# Designing a minibinder for a GIY-YIG domain-containing protein

The target was a bacterial GIY-YIG domain-containing protein.

Target sequence: MYFVYVLLSLKDKKFYIGFTYNVEKRLEQHNNGESKSTRPRRPFELVYYEGFKYKGDAINQELFYKSSQGRRMLKSRLKTVIERDKSTRGAGVANRNRL

Starting binder sequence: QNSEELFTPPDIDDLANILMEYGGLPDEKAAKFMMNPFGFFSNEELISIFEEAYEPVKKKLKKAKNKSLKEELKSIKELLEEMIEKLKAQ

A model of the two together, with the target as the first chain:
């Protein structure tokens, strides 16, 4: 099984979208600093994932979520996560770095 | 030819995310890269892809004012440098 997963960076409040065959292990790898590119963005929270039997289908879905249309759809599906961040941030602090 | 030490499956996805964000990997090439970068691209093509992302990352790092953003861009810059060096050594 191949998984497309979505993390929320608790530092910058932006999503990280990727694929893996083990979501729990991959979340630990990101939070342990084992990925150089995401190390400064720790800690991460897992907020969504989907399972696919075939790698190509997972990649296609990952690419969709990284498109403008896919990002809008993902934000629409994760409204609770987004509203939580807006209420905890308050007015005046905006995270300008987006995936 | 590729080496497993260069690109493991988790690293391939992380690299694809960087390359797509900074312009080294256009949409039509992104699926091929995520599936099998050494199967679809020569070393010269991969070097070009990494270098195209490297230049914007360098420029953004020089202009970054936020400390957290600077740290992120520095980590990305160093990773791209490492990958380019390893590909050229092949």
């Amino acid at each position: 099984m191949y998984f497309v997963y979505v993390l929320l960076s608790l530092k910058d409040k932006k999503f990280y979208i990727g694929f893996t065959y083990n979501v729990e292990k991959r979340l630990e790898q990101h939070n342990n600093g084992e990925s150089k590119s995401t190390r400064p963005r720790r800690p991460f929270e897992l907020v969504y994932y989907e399972g696919f039997k075939y790698k190509g289908d997972a990649i296609n879905q990952e690419l969709f979520y990284k498109s403008s249309q896919g990002r809008r759809m993902l934000k629409s599906r994760l409204k609770t996560v987004i509203e939580r961040d807006k209420s905890t941030r308050g007015a005046g602090v905006a995270n300008r770095n987006r995936l | 030819q590729n080496s497993e030490e260069l690109f493991t499956p988790p690293d391939i996805d992380d690299l694809a995310n960087i390359l797509m964000e900074y312009g080294g990997l256009p949409d039509e090439k992104a699926a091929k890269f995520m599936m099998n970068p050494f199967g679809f691209f020569s070393n010269e093509e991969l070097i070009s892809i990494f270098e195209e992302a490297y230049e914007p990352v360098k420029k953004k790092l020089k202009k970054a004012k936020n400390k957290s953003l600077k740290e992120e861009l520095k980590s990305i810059k160093e990773l791209l440098e490492e990958m380019i060096e390893k590909l050229k050594a092949q």

All structures and binding outcomes here were predicted from models of the interface, and none was measured.

## The binder's first and second helices

The first candidate, D14N+N17T, was predicted to bind far more weakly than the starting design. In helix 1, D14 had hydrogen-bonded to target Y16 and S35 and formed a salt bridge with R26, while N17 had hydrogen-bonded to target Y16, K66 and the I17 backbone. The candidate could not be placed reliably, so the roles of the lost charge and the shorter side chain remained unresolved.

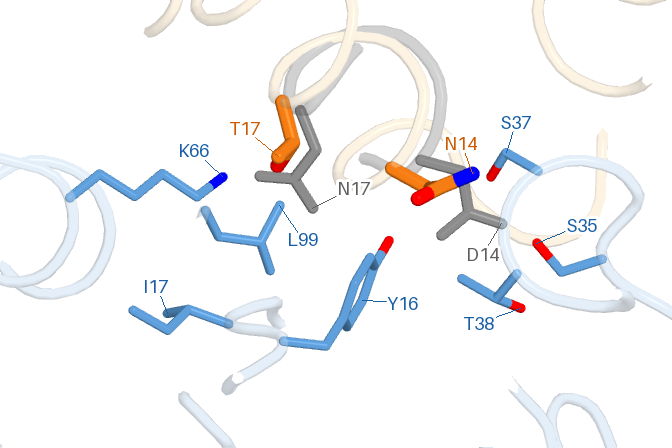
D14N+N17T overlaid on the parent's pose near target Y16, I17, S35 and K66, with old side chains gray, new ones orange and target residues blue. The close-ups each come from a single predicted structure, whose polar contacts are dashed; the text follows the consensus of the predictions, so the two can differ.

D13K+L79F also underperformed severely in silico and gave no dependable binding geometry. D13, in helix 1, had rested on target G18 and F19 and hydrogen-bonded to the F19 backbone, while L79, in helix 4, had only grazed target K36 and S37. Lysine might have complemented target E62, but it probably could not reproduce aspartate's backbone bond.

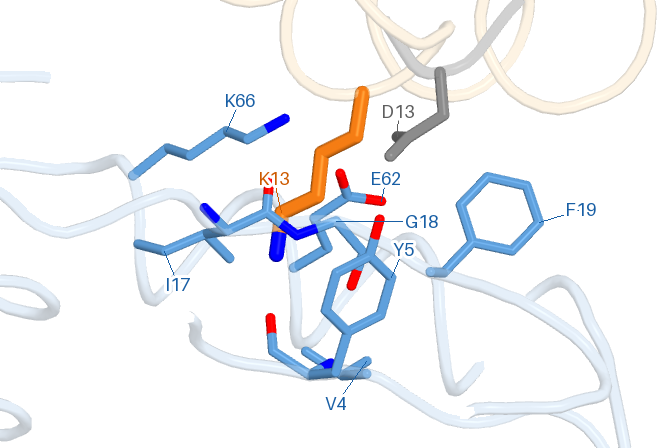
D13K overlaid on the parent's pose near target G18, F19 and E62.

With D27P+M34R, predicted binding was greatly reduced and the binder's position became uncertain. Both sites lay in helix 2, where D27 had no lasting target contact and M34 lay against target I59, E62 and L63. Proline may have disturbed the helix, or arginine may have suited this partly nonpolar patch poorly.

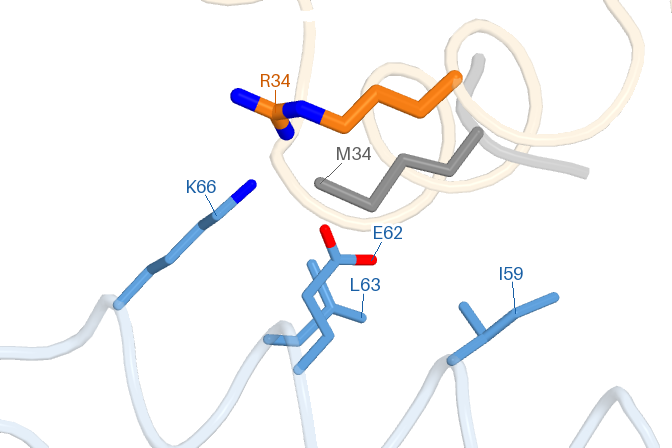
M34R beside target I59, E62, L63 and K66.

## Around the target's R26 and K11

P10L+S68D was predicted to bind more tightly and became the parent. In helix 1, P10 had contacted target R26, partly through a backbone hydrogen bond, whereas leucine spread across R26, Q29, E34 and S35. In helix 4, aspartate turned a faint contact with target K11 into a salt bridge. Binder D13 also took over the R26 salt bridge from D14 and gained a hydrogen bond to target Y5. Broader packing and charge pairing could both have helped.

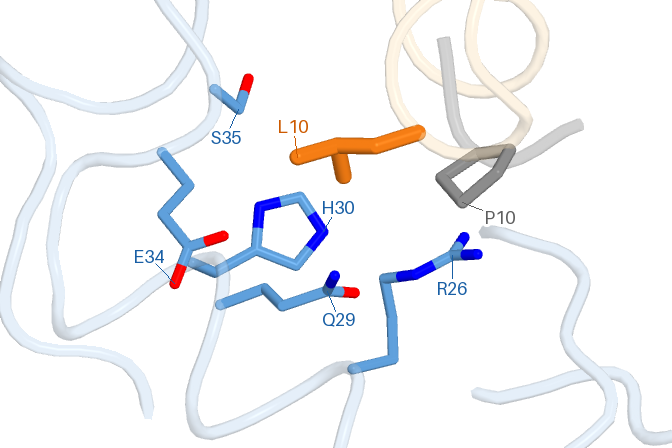
P10L beside target R26, Q29, E34 and S35.

Predicted binding fell sharply with D13M+D14M, for which no reliable complex emerged. These helix 1 aspartates had together engaged target Y5, Y16, R26, S35 and the F19 backbone. Methionine carries no charge and hydrogen-bonds poorly, so it probably left that polar network unsatisfied.

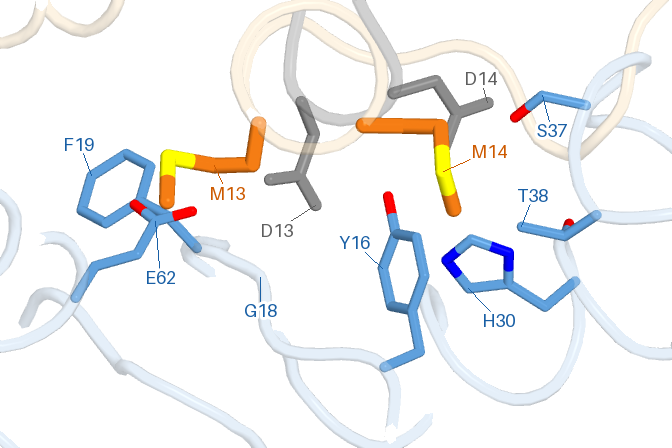
D13M+D14M overlaid on the parent's pose near target Y16, G18, F19 and E62.

A31Q+M35W left predicted binding essentially unchanged and was not kept. In helix 2, glutamine hydrogen-bonded to target N60 and leaned on L63, where alanine had made little contact. Tryptophan retained methionine's contacts with target K55 and I59, including the backbone hydrogen bond to K55, and added G56. The extra contacts brought no evident benefit.

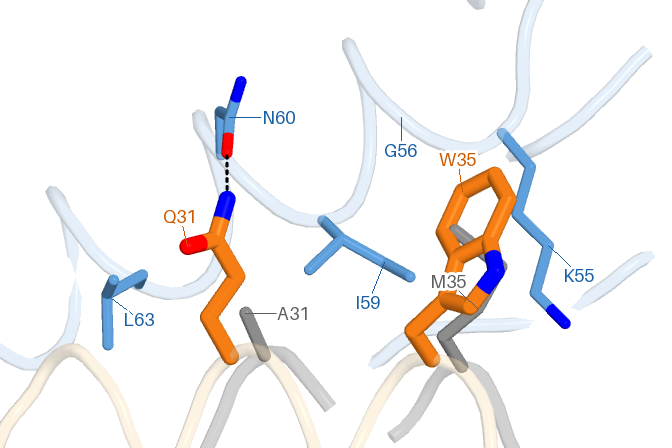
A31Q+M35W beside target K55, G56, I59, N60 and L63.

## Helix 4 and the target's K36

E55K+L79F outperformed the parent in silico and was carried forward. Binder position 55, in helix 3, had no persistent target contact before or after. In helix 4, phenylalanine settled against target K36, which leucine had only skimmed. An aromatic ring against lysine's long hydrocarbon stem was a plausible gain, although the charge reversal could have acted indirectly. Because L79F was tolerated here, D13K became the likelier cause of that earlier pair's decline.

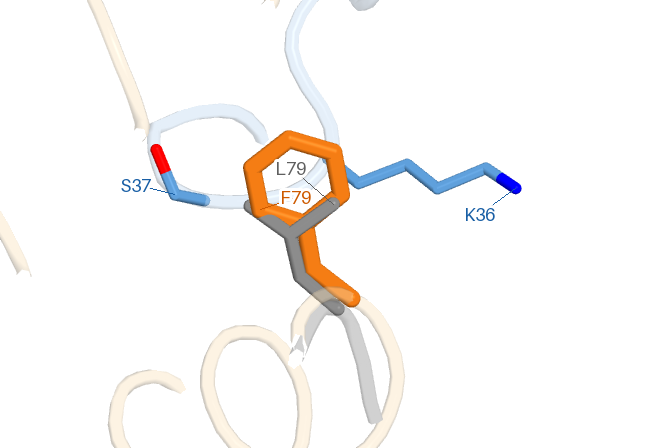
L79F beside target K36 and S37.

L10N+F79M was predicted to bind much more weakly. Asparagine hydrogen-bonded to target Q29 and still met R26, but lost leucine's contacts with E34 and S35, while methionine only brushed target K36 and S37. The R26 salt bridge returned from binder D13 to D14, and binder E71 lost its bridge to target K11. The new hydrogen bond apparently could not offset these losses.

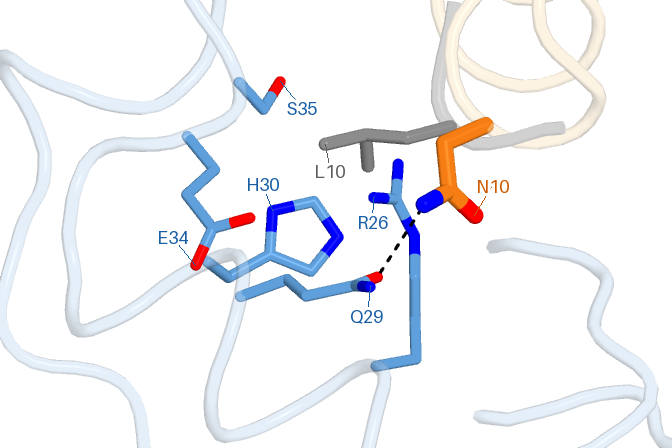
L10N beside target R26, Q29, E34 and S35.

## The I59–L63 patch and the helix 1 contacts

M34H+E71L underperformed in silico. In helix 2, histidine hydrogen-bonded to target E62 but gave up methionine's contact with L63. In helix 4, leucine removed the salt bridge to target K11 and kept only a marginal contact with P40. Either the thinner nonpolar coverage or the missing charge pair could have been responsible.

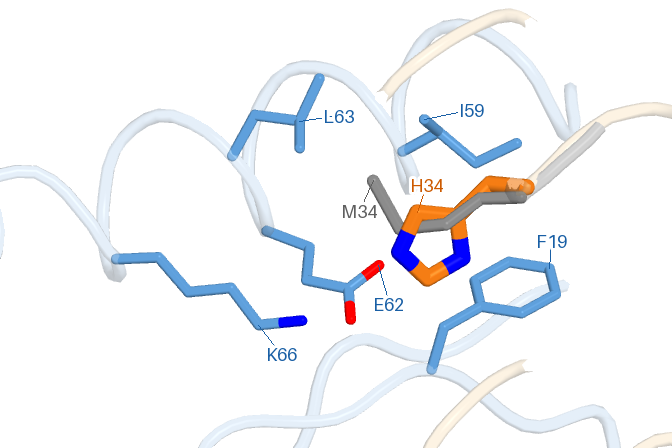
M34H beside target I59, E62 and L63.

N17Q+M34D caused a large drop in predicted binding. Glutamine, just a methylene longer than asparagine, touched target K66 but lost the hydrogen bonds to it, Y16 and the I17 backbone, suggesting that this helix 1 site required a precise reach. Aspartate at 34 lost target L63 and brought a negative charge close to E62, probably adding repulsion.

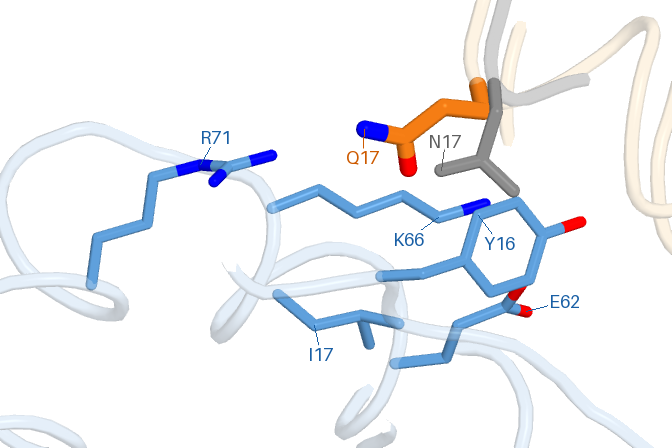
N17Q beside target Y16, I17 and K66.

The helix 2 pair A31L+M34L was predicted to bind more weakly. L31 added packing against target I59 and L63, and L34 met the same residues as methionine had, so the local contacts did not explain the result. Elsewhere, binder N17 lost its hydrogen bond to target K66 and binder I76 its packing against S37, hinting that the branched side chains had shifted the fit.

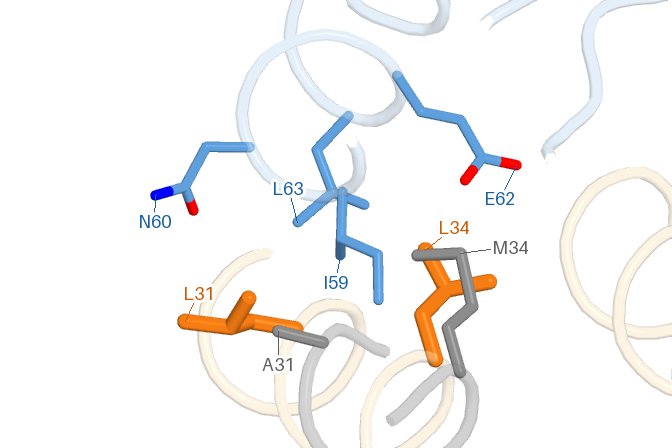
A31L+M34L beside target I59, E62 and L63.

For L10E+P37M, predicted binding was far weaker, and no trustworthy arrangement was found. Glutamate put a charge where leucine had covered target R26, Q29, E34 and S35, possibly repelling E34. Binder P37 lay in a loop without regular target contact, but replacing a rigid proline could have altered the binder's own shape.

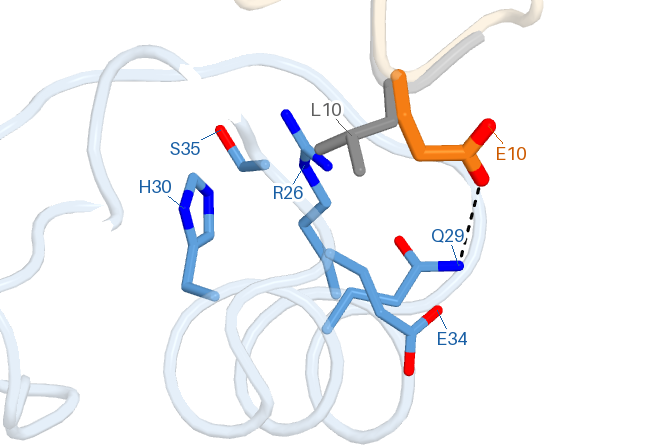
L10E beside target R26, Q29, E34 and S35.

D13Y+D14Y underperformed by a wide margin in silico, again without a credible docking position. Tyrosine can hydrogen-bond, but these bulky neutral rings probably could not fit where the short helix 1 aspartates had engaged target Y5, Y16, F19, R26 and S35.

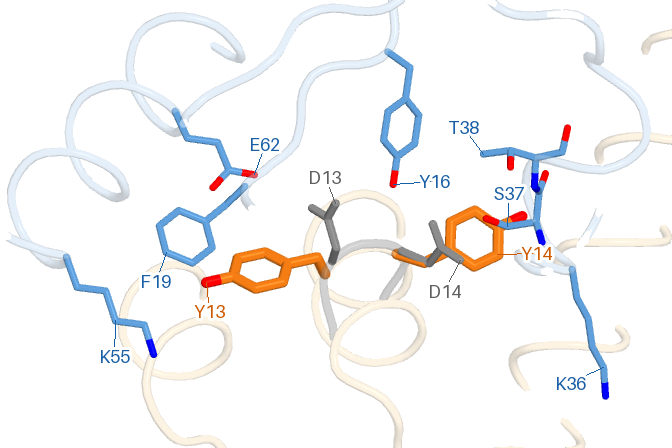
D13Y+D14Y overlaid on the parent's pose near target Y16, F19, S37 and E62.

Predicted binding was reduced by M34K+F79H. Lysine formed a salt bridge with target E62, but it also approached the positive K66 and lost L63. Histidine preserved the helix 4 contact with target K36 and added a hydrogen bond to S37. These polar gains seemingly did not repay the loss of nonpolar surface.

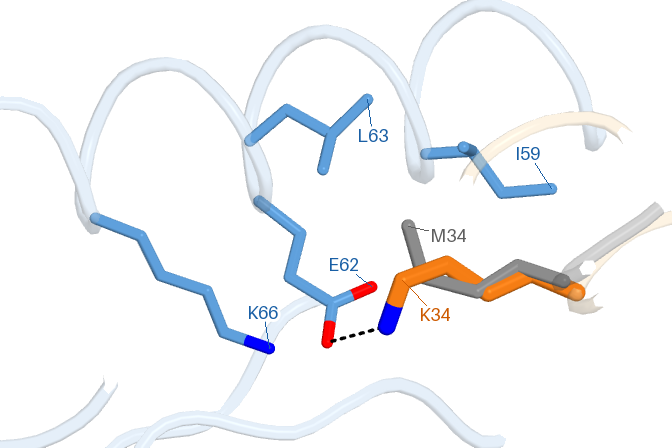
M34K beside target I59, E62, L63 and K66.

M34Y+F79W was predicted to bind far more weakly. Tyrosine hydrogen-bonded to target E62 and K66, yet it too lost L63. Tryptophan covered target K36 and S37, while nearby binder S75 lost contact with target P40. The larger rings may have prevented helices 2 and 4 from seating closely.

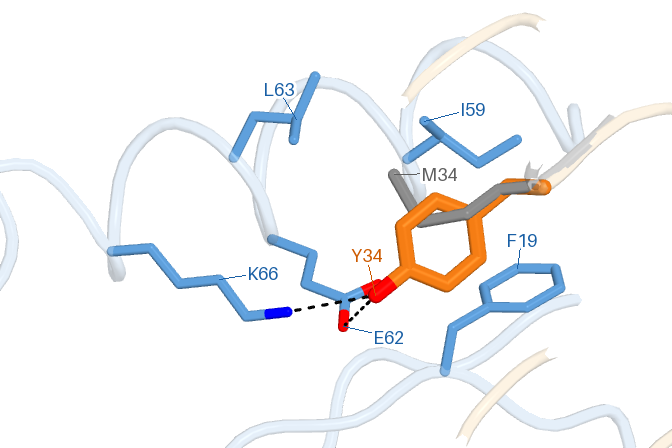
M34Y beside target I59, E62, L63 and K66.

## The target's K11 and S35–P40 stretch

The helix 4 pair D68N+I76F greatly reduced predicted binding. Asparagine lost aspartate's salt bridge and nearly all contact with target K11. Phenylalanine met target S37, as isoleucine had, but binder E72 came away from target R41. The weakened K11 contact or a helix displaced by the ring could have accounted for the decline.

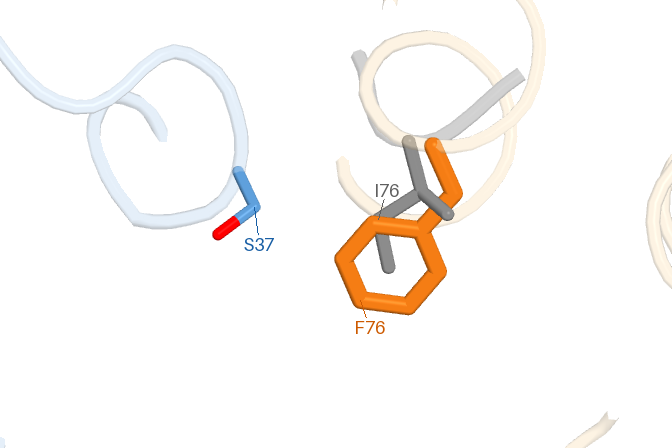
I76F beside target S37.

D14T+D68Q outperformed the parent in silico and replaced it. In helix 1, threonine gave up the hydrogen bonds to target Y16 and S35 and made only light contacts, while binder D13 gained a bond to Y16. In helix 4, glutamine exchanged the salt bridge with target K11 for hydrogen bonds to K11 and the P40 backbone. Its extra length may explain why it reached partners that asparagine had missed. Neither acid was therefore indispensable, although the improvement could not be assigned to either replacement.

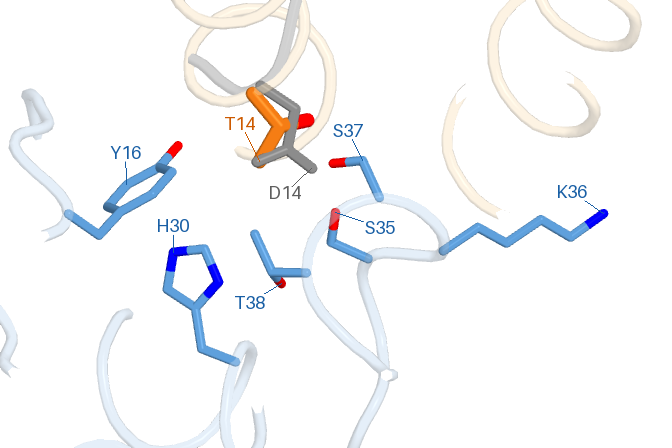
D14T beside target Y16, H30, S35, S37 and T38.

With L69Y+I76V, predicted binding was about the same, and the parent was retained. In helix 4, neither residue at 69 engaged the target consistently, and valine, like isoleucine, only grazed target S37. Binder E71 lost its salt bridge to target K11 at no apparent net cost.

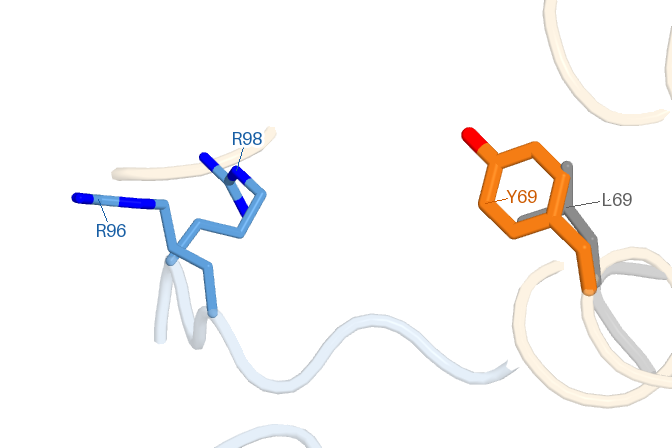
L69Y with target R96 and R98.

## The interface as a whole

The best design came from the D14T+D68Q candidate and differed from the start by P10L+D14T+E55K+S68Q+L79F. It was predicted to bind far more tightly than the starting design, with a confidently modelled interface.

Final binder sequence: QNSEELFTPLDIDTLANILMEYGGLPDEKAAKFMMNPFGFFSNEELISIFEEAYKPVKKKLKKAKNKQLKEELKSIKEFLEEMIEKLKAQ

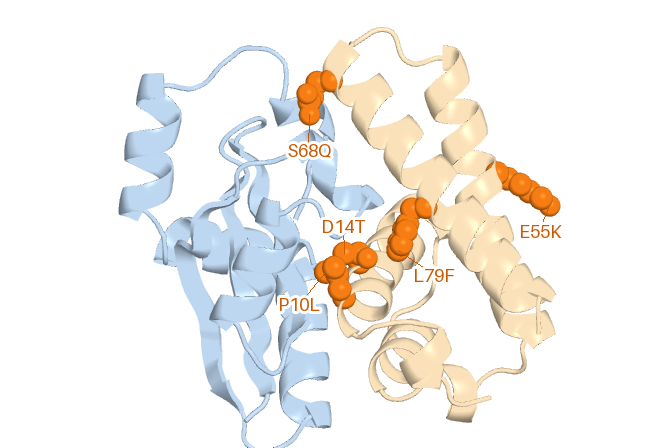
The final complex, with the target pale blue, the binder pale orange and side chains that differ from the start shown as orange spheres.

Because every candidate combined replacements, preferences at single positions remained inferences. In helix 1, the predictions favored short polar side chains: D13 for target Y5, Y16, R26 and the F19 backbone, and N17 for target Y16, K66 and the I17 backbone. Position 14 accepted a small neutral threonine. Nonpolar residues flanked this network, with binder L10 against target Q29, E34 and S35, and binder M20, which was never varied, against target L63 and K66.

In helix 2, the models favored flexible, nonpolar M34 across target I59, E62 and L63, with M35 beside it on target K55 and I59. In helix 4, they favored glutamine at 68 to reach target K11 and the P40 backbone, and phenylalanine at 79 against target K36 and S37. Binder E71 and E82 supplied complementary charges for target K11 and K36.

The predictions argued against long or bulky residues at 13 and 14, changing the length of N17, polar side chains at 10, and charged, aromatic or branched ones at 34. More tentatively, they disfavored large rings at 76 and anything bigger than phenylalanine at 79. A new hydrogen bond or salt bridge was generally a poor trade in the models when it cost existing nonpolar packing.